Biochemist: A phenylalanine on one strand of this target is touched by both chains of our antibody Fv. The target is a DUF5110 domain-containing protein from Candidatus Marsarchaeota, possibly just one domain of it.

The target sequence is: MAKFDGVKGYLLLEIEKSPNEVTLVFRDNRFLFISAEGGEIVLEGDDVEGSEVEGVSETGGQLEVRFKDGKRLVAKSTVGKLQSESIPE

The starting design is: VH: QVQLVESGGGVVQPGRSLRLSCAASGFTISNYWMHWVRQAPGKGLEWVAVILRFNGRTYYTDSVKGRFTISRDNSKNTLYLQMNTLRAEDTAVYYCARFFIIRDGGTLKTDIVWGKGTTVTVSS VL: DIQMTQSPSSLSASVGDRVTITCRASQSIRSWLNWYQQKPGKAPKLLIYAASKLESGVPSRFSGSGSGTDFTLTISSLQPEDFATYYCQQEDHIPYTFGGGTKVEIK

Predicted structure:
Amino acid sequence: MAKFDGVKGYLLLEIEKSPNEVTLVFRDNRFLFISAEGGEIVLEGDDVEGSEVEGVSETGGQLEVRFKDGKRLVAKSTVGKLQSESIPE
Amino acid sequence: QVQLVESGGGVVQPGRSLRLSCAASGFTISNYWMHWVRQAPGKGLEWVAVILRFNGRTYYTDSVKGRFTISRDNSKNTLYLQMNTLRAEDTAVYYCARFFIIRDGGTLKTDIVWGKGTTVTVSS
Amino acid sequence: DIQMTQSPSSLSASVGDRVTITCRASQSIRSWLNWYQQKPGKAPKLLIYAASKLESGVPSRFSGSGSGTDFTLTISSLQPEDFATYYCQQEDHIPYTFGGGTKVEIK
């Protein structure tokens, strides 16, 4: 199983953001958790709620979520790297 | 003290409309996903609808799509179910519920609160 | 939709008995299964979530097991307050679906 396969193809319902954590909540109780140690998370990109995930990439300590409609969301940490976990994997 | 209290149930003829209310106390409904679940007499439970907390998106079971509308009034902390074109098979006790998933440590926990229920009877 | 098949539909038991109720999903629901207790005229009460996790305030005589498609609720020693109807419910896929119920009656 490739990392993030558990959220690929699922509709993003909502984003819950706090300074150091972001939760992407997908249809059918699928989740992508993003956290930063010591820093805050900055989200950049399109308004993606209501779009289906095409793929997720980790590059250069950032996390990019790409959507089937061409939209994208990028998560960055203000200090250091992000950690991520999807449920299911 | 978290509490959900439904009202607005009654006896109506097929084809008529009815609006159910669910007054919430002890929490703010706009911070949670809010649901309706029904139970026909002598039958099991059937999920009906959900409204999401932030963007207000709604989802319905197939048998009620186009006839029922879930909504909320955040200033009154109240959830609604507008039921149009009622049918005999809509006869049930209707519960509002807070079904919500909380991340507690490294695990997910179900956060569930049920209302007391309100009875809808659709008969000629 | 995911069908939840619960058995038995009813059973009779005495205080002190061990009671086992089963629930089968028509496809895998991972561990996203809840068990509820319901008494006449009352809303359902959550007993078990995530297949095996005991809800706060629920007596330890209740336990849940299983994953995938086959799940079990066990009451290790039935008490007078446990006579009720029990439901399983999956939370893996919308629409959430419930089992048909198991009525536990006094013998």

Structural biologist: That residue is target F31. I call the binder's heavy and light chains HC and LC, numbering sequentially along each. All structures and binding changes here are computed by a model, not measured.

Biochemist: What does LC W32Y do, in CDR-L1?

Structural biologist: It is predicted to weaken binding. The tryptophan lies against target N29 and F31, and with tyrosine the model finds no reliable pose. The smaller ring may cover too little of that surface.

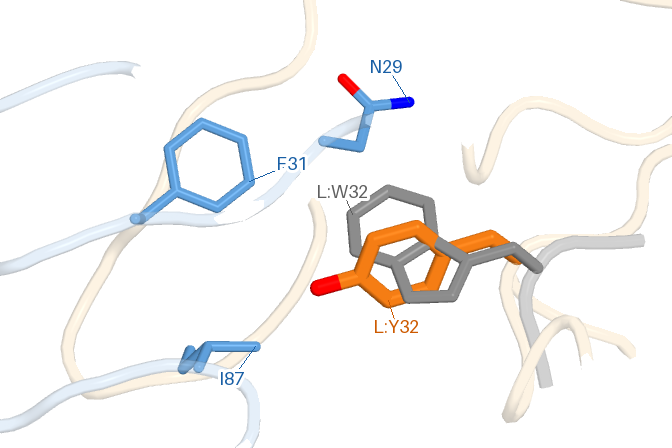
LC W32Y is overlaid on the earlier pose near target N29, F31 and I87, with the old side chain gray, the new one orange and target residues blue. Only one of the repeated predictions is pictured each time, with dashes for its possible hydrogen bonds; a bond that most other predictions lack is treated as absent in the text.

Biochemist: And HC F54S, in CDR-H2?

Structural biologist: Predicted affinity is about the same, so phenylalanine stays. Its ring rests on target E14 and E16, whereas serine hydrogen-bonds to E14, and HC R53 stops packing there. Polar bonds seem to offset the lost packing.

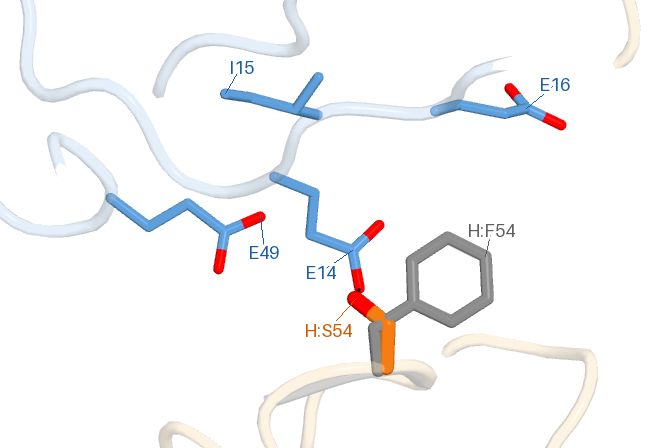
HC F54S is shown with target E14, I15, E16 and E49.

Biochemist: What about HC Y59Q with LC Y96F?

Structural biologist: The pair is expected to hurt. HC Y59, in CDR-H2, leans on target L13, while LC Y96, in CDR-L3, only grazes target N29. The variant has no dependable pose, and I cannot separate the two changes.

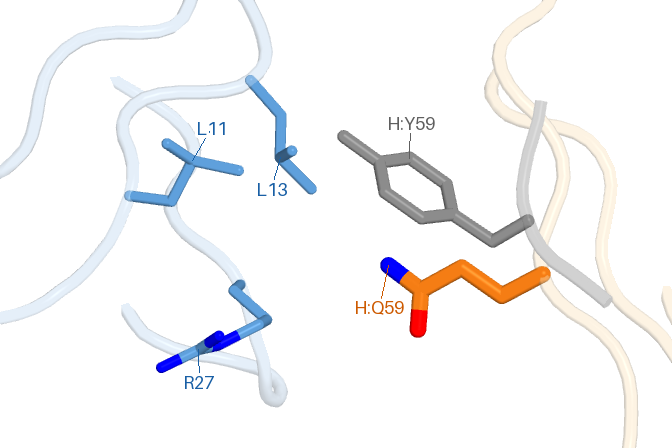
HC Y59Q is shown with target L11, L13 and R27.

Biochemist: How does HC R103K fare, in CDR-H3?

Structural biologist: It is less likely to bind, by the model. Arginine lies against target F33 and forms a salt bridge with target E85. Lysine keeps the charge but yields no convincing complex, so arginine's reach and flat guanidinium group may matter.

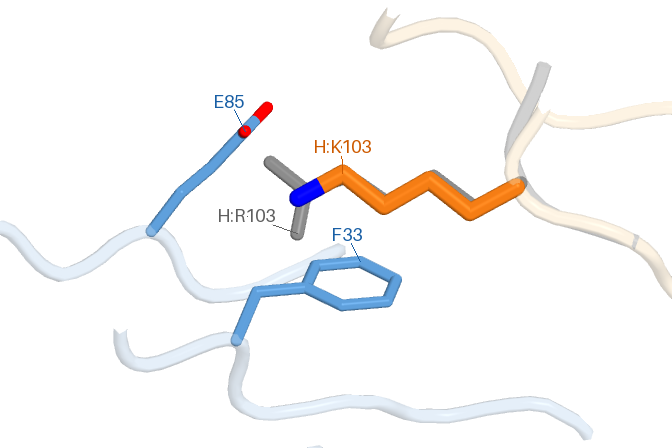
HC R103K is shown with target F33 and E85.

Biochemist: And the same swap in CDR-H2, HC R53K?

Structural biologist: Predicted affinity is lower. Arginine bridges target E14 and E16, and with lysine the pose becomes uncertain. A single amino group is probably less able to span two carboxylates.

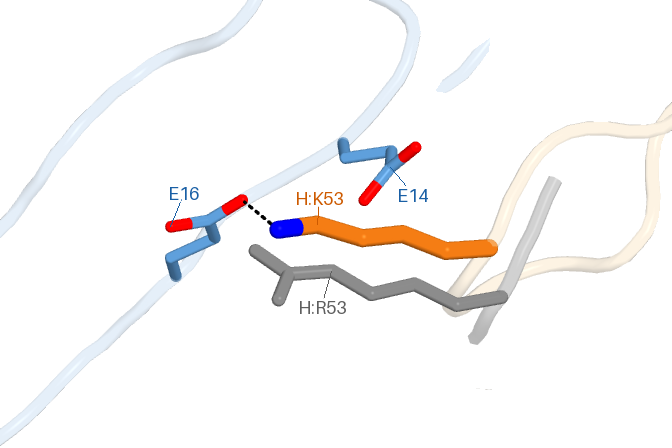
HC R53K is shown with target E14 and E16.

Biochemist: What happens with HC R57S, in the same loop?

Structural biologist: That is computed to be unfavorable. Arginine hydrogen-bonds to the backbone of target E49. Serine is probably too short to reach, and the model cannot place the variant with confidence.

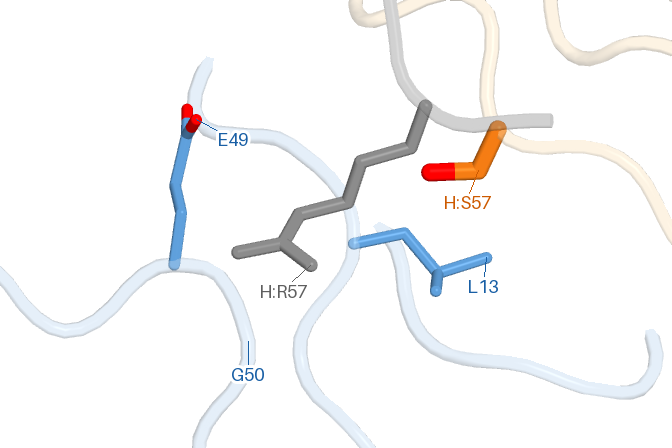
HC R57S is shown with target L13, E49 and G50.

Biochemist: How about LC H93D with LC I94L, in CDR-L3?

Structural biologist: Together they are predicted to strengthen binding greatly, and both enter the working design. Histidine simply rests on target D28. Aspartate keeps that contact, hydrogen-bonds to the D28 backbone and makes a salt bridge with target R27. The backbone bond from LC 94 moves from target D28 to R27.

Elsewhere, HC R103 shifts from target F33 and E85 to E14, E16 and F31, and HC W33 stops packing on target E14. The bonds to R27 plausibly outweigh having an acid near D28, but neither change is tested alone.

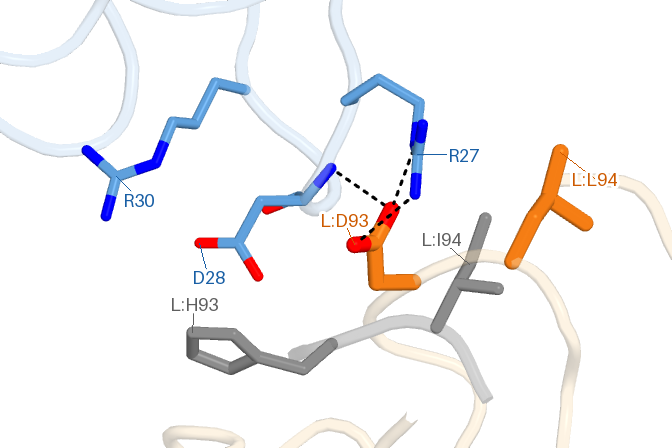
LC H93D and LC I94L are shown with target R27, D28 and R30.

Biochemist: From there, what does HC Y59F do?

Structural biologist: It is expected to hurt. Both rings touch target L13, so the local contacts do not explain the cost of removing the hydroxyl. HC R103 returns to target F33 and E85, and HC W33 packs on target E14 again.

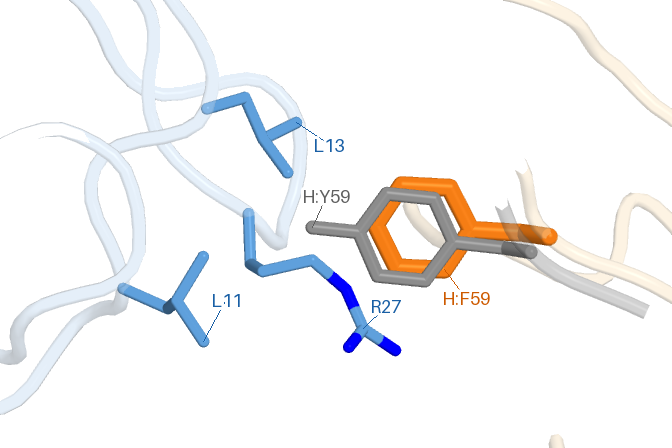
HC Y59F is shown with target L11, L13 and R27.

Biochemist: And HC W33V with HC R103I?

Structural biologist: Predicted affinity is far lower, with no credible pose. The CDR-H1 tryptophan covers target L13 and V25 and hydrogen-bonds to E14. In the working design, the arginine pairs with target E14 and E16 and touches F31. Short, branched hydrocarbons cannot supply those polar bonds, though each change's share is unknown.

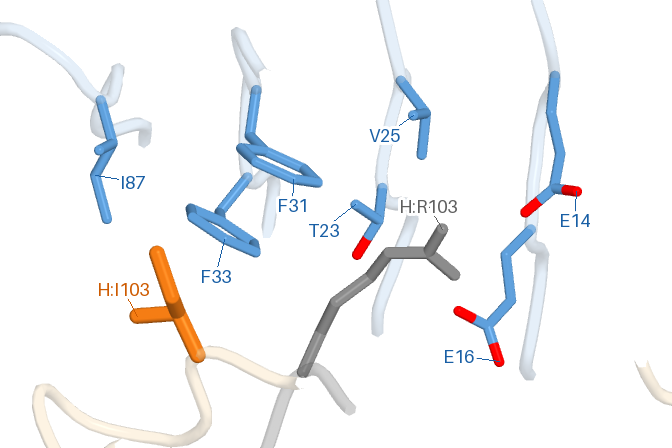
HC R103I is overlaid on the earlier pose near target E14, E16, F31 and F33.

Biochemist: What comes of HC F54Y?

Structural biologist: The model makes it less likely to bind. Tyrosine keeps phenylalanine's contact with target E16 but loses E14, and HC R103 again moves to target F33 and E85. Since serine holds E14 in the earlier step at no cost, contact with that glutamate may matter more than a ring does.

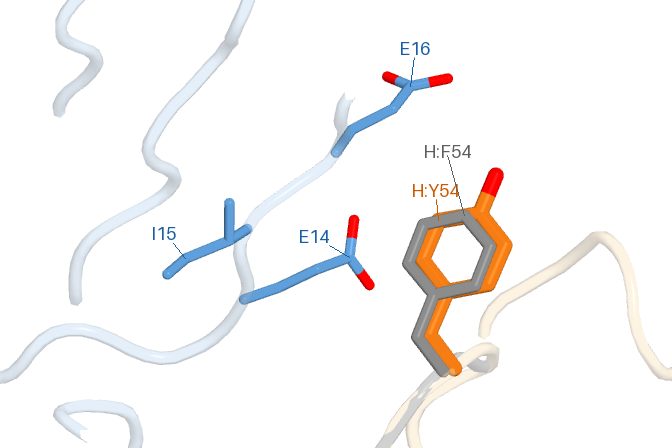
HC F54Y is shown with target E14, I15 and E16.

Biochemist: What about LC D92V, in CDR-L3?

Structural biologist: It is computed to be favorable and joins the working design. This aspartate pairs with target R30 in the starting design, but now sits beside the negative target D28. Valine keeps the packing on D28 and the backbone hydrogen bond with target N29, presumably without the repulsion.

HC W33 regains its packing on target E14, and HC R103 returns to target F33 and E85. Both also happen with HC Y59F, so they alone do not explain the gain.

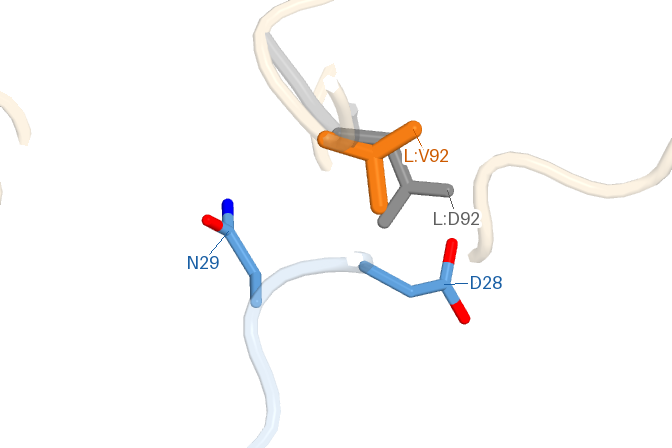
LC D92V is shown with target D28 and N29.

Biochemist: And LC V92Y?

Structural biologist: It is predicted to weaken binding sharply. Tyrosine keeps valine's contacts with target D28 and N29, but LC R30 loses a salt bridge to target D28, and LC D93 no longer packs on target R27. The ring may crowd its neighbors.

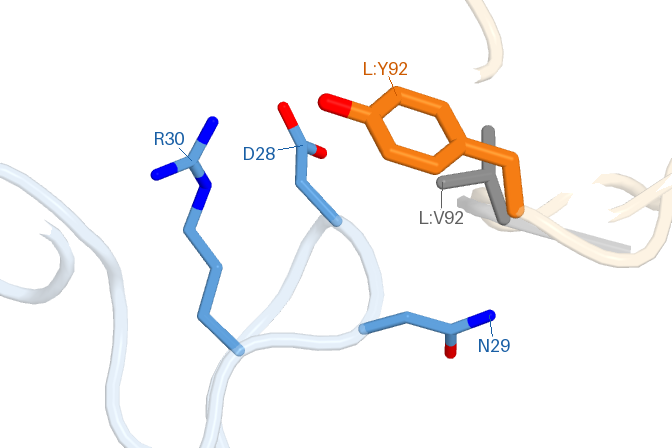
LC V92Y is shown with target D28, N29 and R30.

Biochemist: How does HC F54S do alongside LC V92F?

Structural biologist: That combination is expected to hurt badly. Serine replaces ring packing with hydrogen bonds to target E14 and E16, and nearby HC residues gain contacts. LC F92 still touches target D28 but loses the backbone bond with N29. The bridge from LC R30 to target D28 goes too, as do LC D93's packing on target R27 and its bond to the D28 backbone. I suspect bulk at LC 92, since the serine alone is neutral in an earlier background.

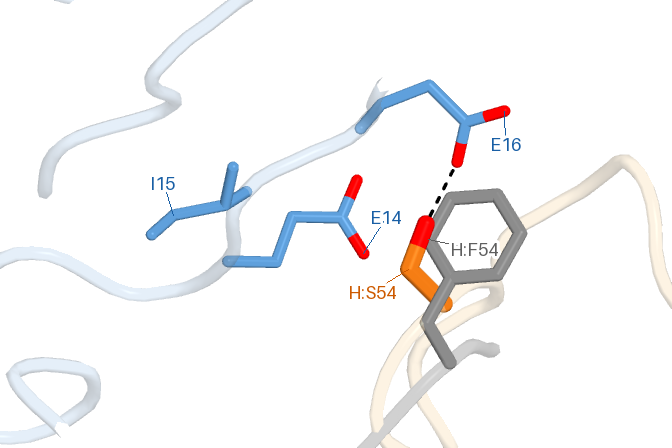
HC F54S is shown with target E14, I15 and E16.

Biochemist: What about HC L52G with HC Y59S?

Structural biologist: The variant is much less likely to bind, by the model. Both original CDR-H2 side chains press on target L13, and without them no clear pose emerges. Shrinking both probably leaves that leucine poorly covered.

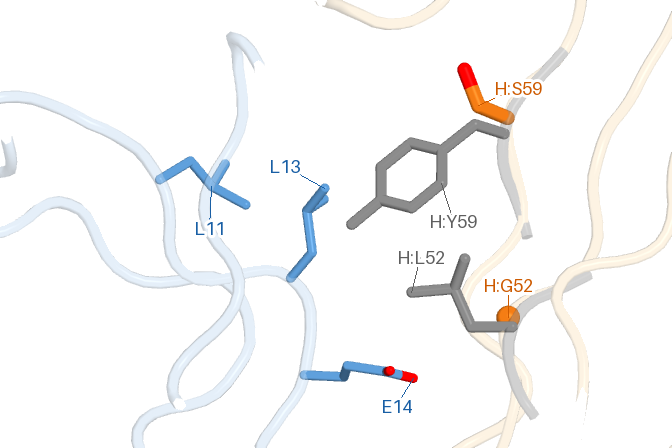
HC L52G and HC Y59S are overlaid on the earlier pose near target L11, L13 and E14.

Biochemist: And HC F54H with HC I101T?

Structural biologist: Predicted affinity drops. Histidine touches target E16 but loses E14. In CDR-H3, the smaller, polar threonine gives up isoleucine's hold on target F31. HC L108 also leaves target F31 and I87, and HC R103 loses its bridge to target E85, although HC R57 gains packing on target E49. Either change could be responsible.

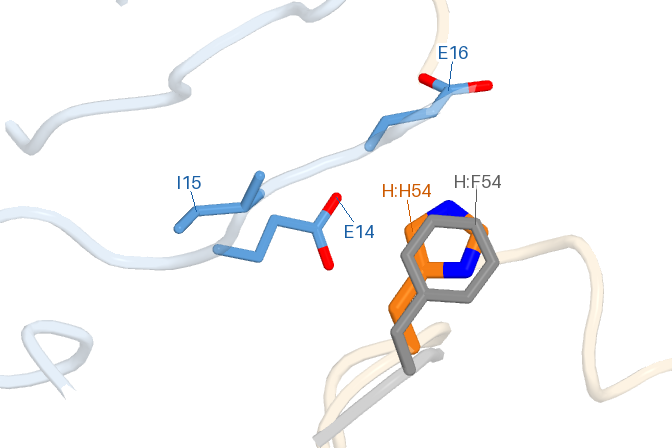
HC F54H is shown with target E14, I15 and E16.

Biochemist: What does LC V92E do?

Structural biologist: It is computed to be strongly unfavorable. The backbone bond with target N29 survives, but valine's packing on target D28 gives way to neighboring negative charges, and LC R30 loses its bridge to D28. As with aspartate, repulsion is the likely cause.

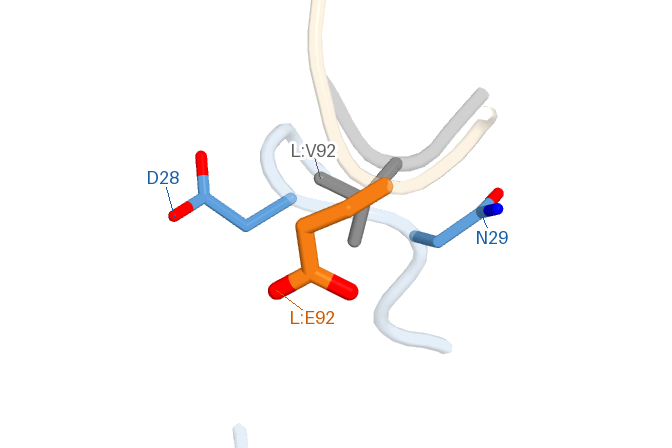
LC V92E is shown with target D28 and N29.

Biochemist: Which design comes out best overall?

Structural biologist: The one carrying LC D92V, H93D and I94L, with HC unchanged. Its predicted binding is far stronger than the starting design's, and its interface is modelled with confidence.

Its sequence is: VH: QVQLVESGGGVVQPGRSLRLSCAASGFTISNYWMHWVRQAPGKGLEWVAVILRFNGRTYYTDSVKGRFTISRDNSKNTLYLQMNTLRAEDTAVYYCARFFIIRDGGTLKTDIVWGKGTTVTVSS VL: DIQMTQSPSSLSASVGDRVTITCRASQSIRSWLNWYQQKPGKAPKLLIYAASKLESGVPSRFSGSGSGTDFTLTISSLQPEDFATYYCQQEVDLPYTFGGGTKVEIK

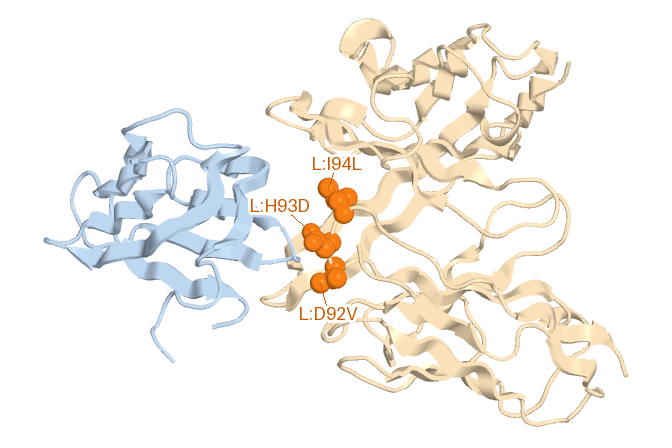
The whole final complex shows the target pale blue, the binder pale orange and the changed side chains as orange spheres.

Biochemist: So what does this target want from a binder?

Structural biologist: The predictions favor hydrophobic cover for target L13 from HC W33, L52 and Y59, and for target F31 from HC I101 and L108, though most of these are changed only in pairs and L108 never is. They favor arginines at HC 53, 57 and 103, facing target E14 and E16, the E49 backbone, and E85 respectively. HC 54 seems to need contact with target E14, through phenylalanine or serine.

Along target R27 to N29, they favor tryptophan at LC 32, a compact, uncharged valine at LC 92, and aspartate at LC 93 together with leucine at LC 94. They argue against acids or aromatic rings at LC 92 in that setting, lysine at HC 53 or 103, and trimming HC Y59, even by its hydroxyl.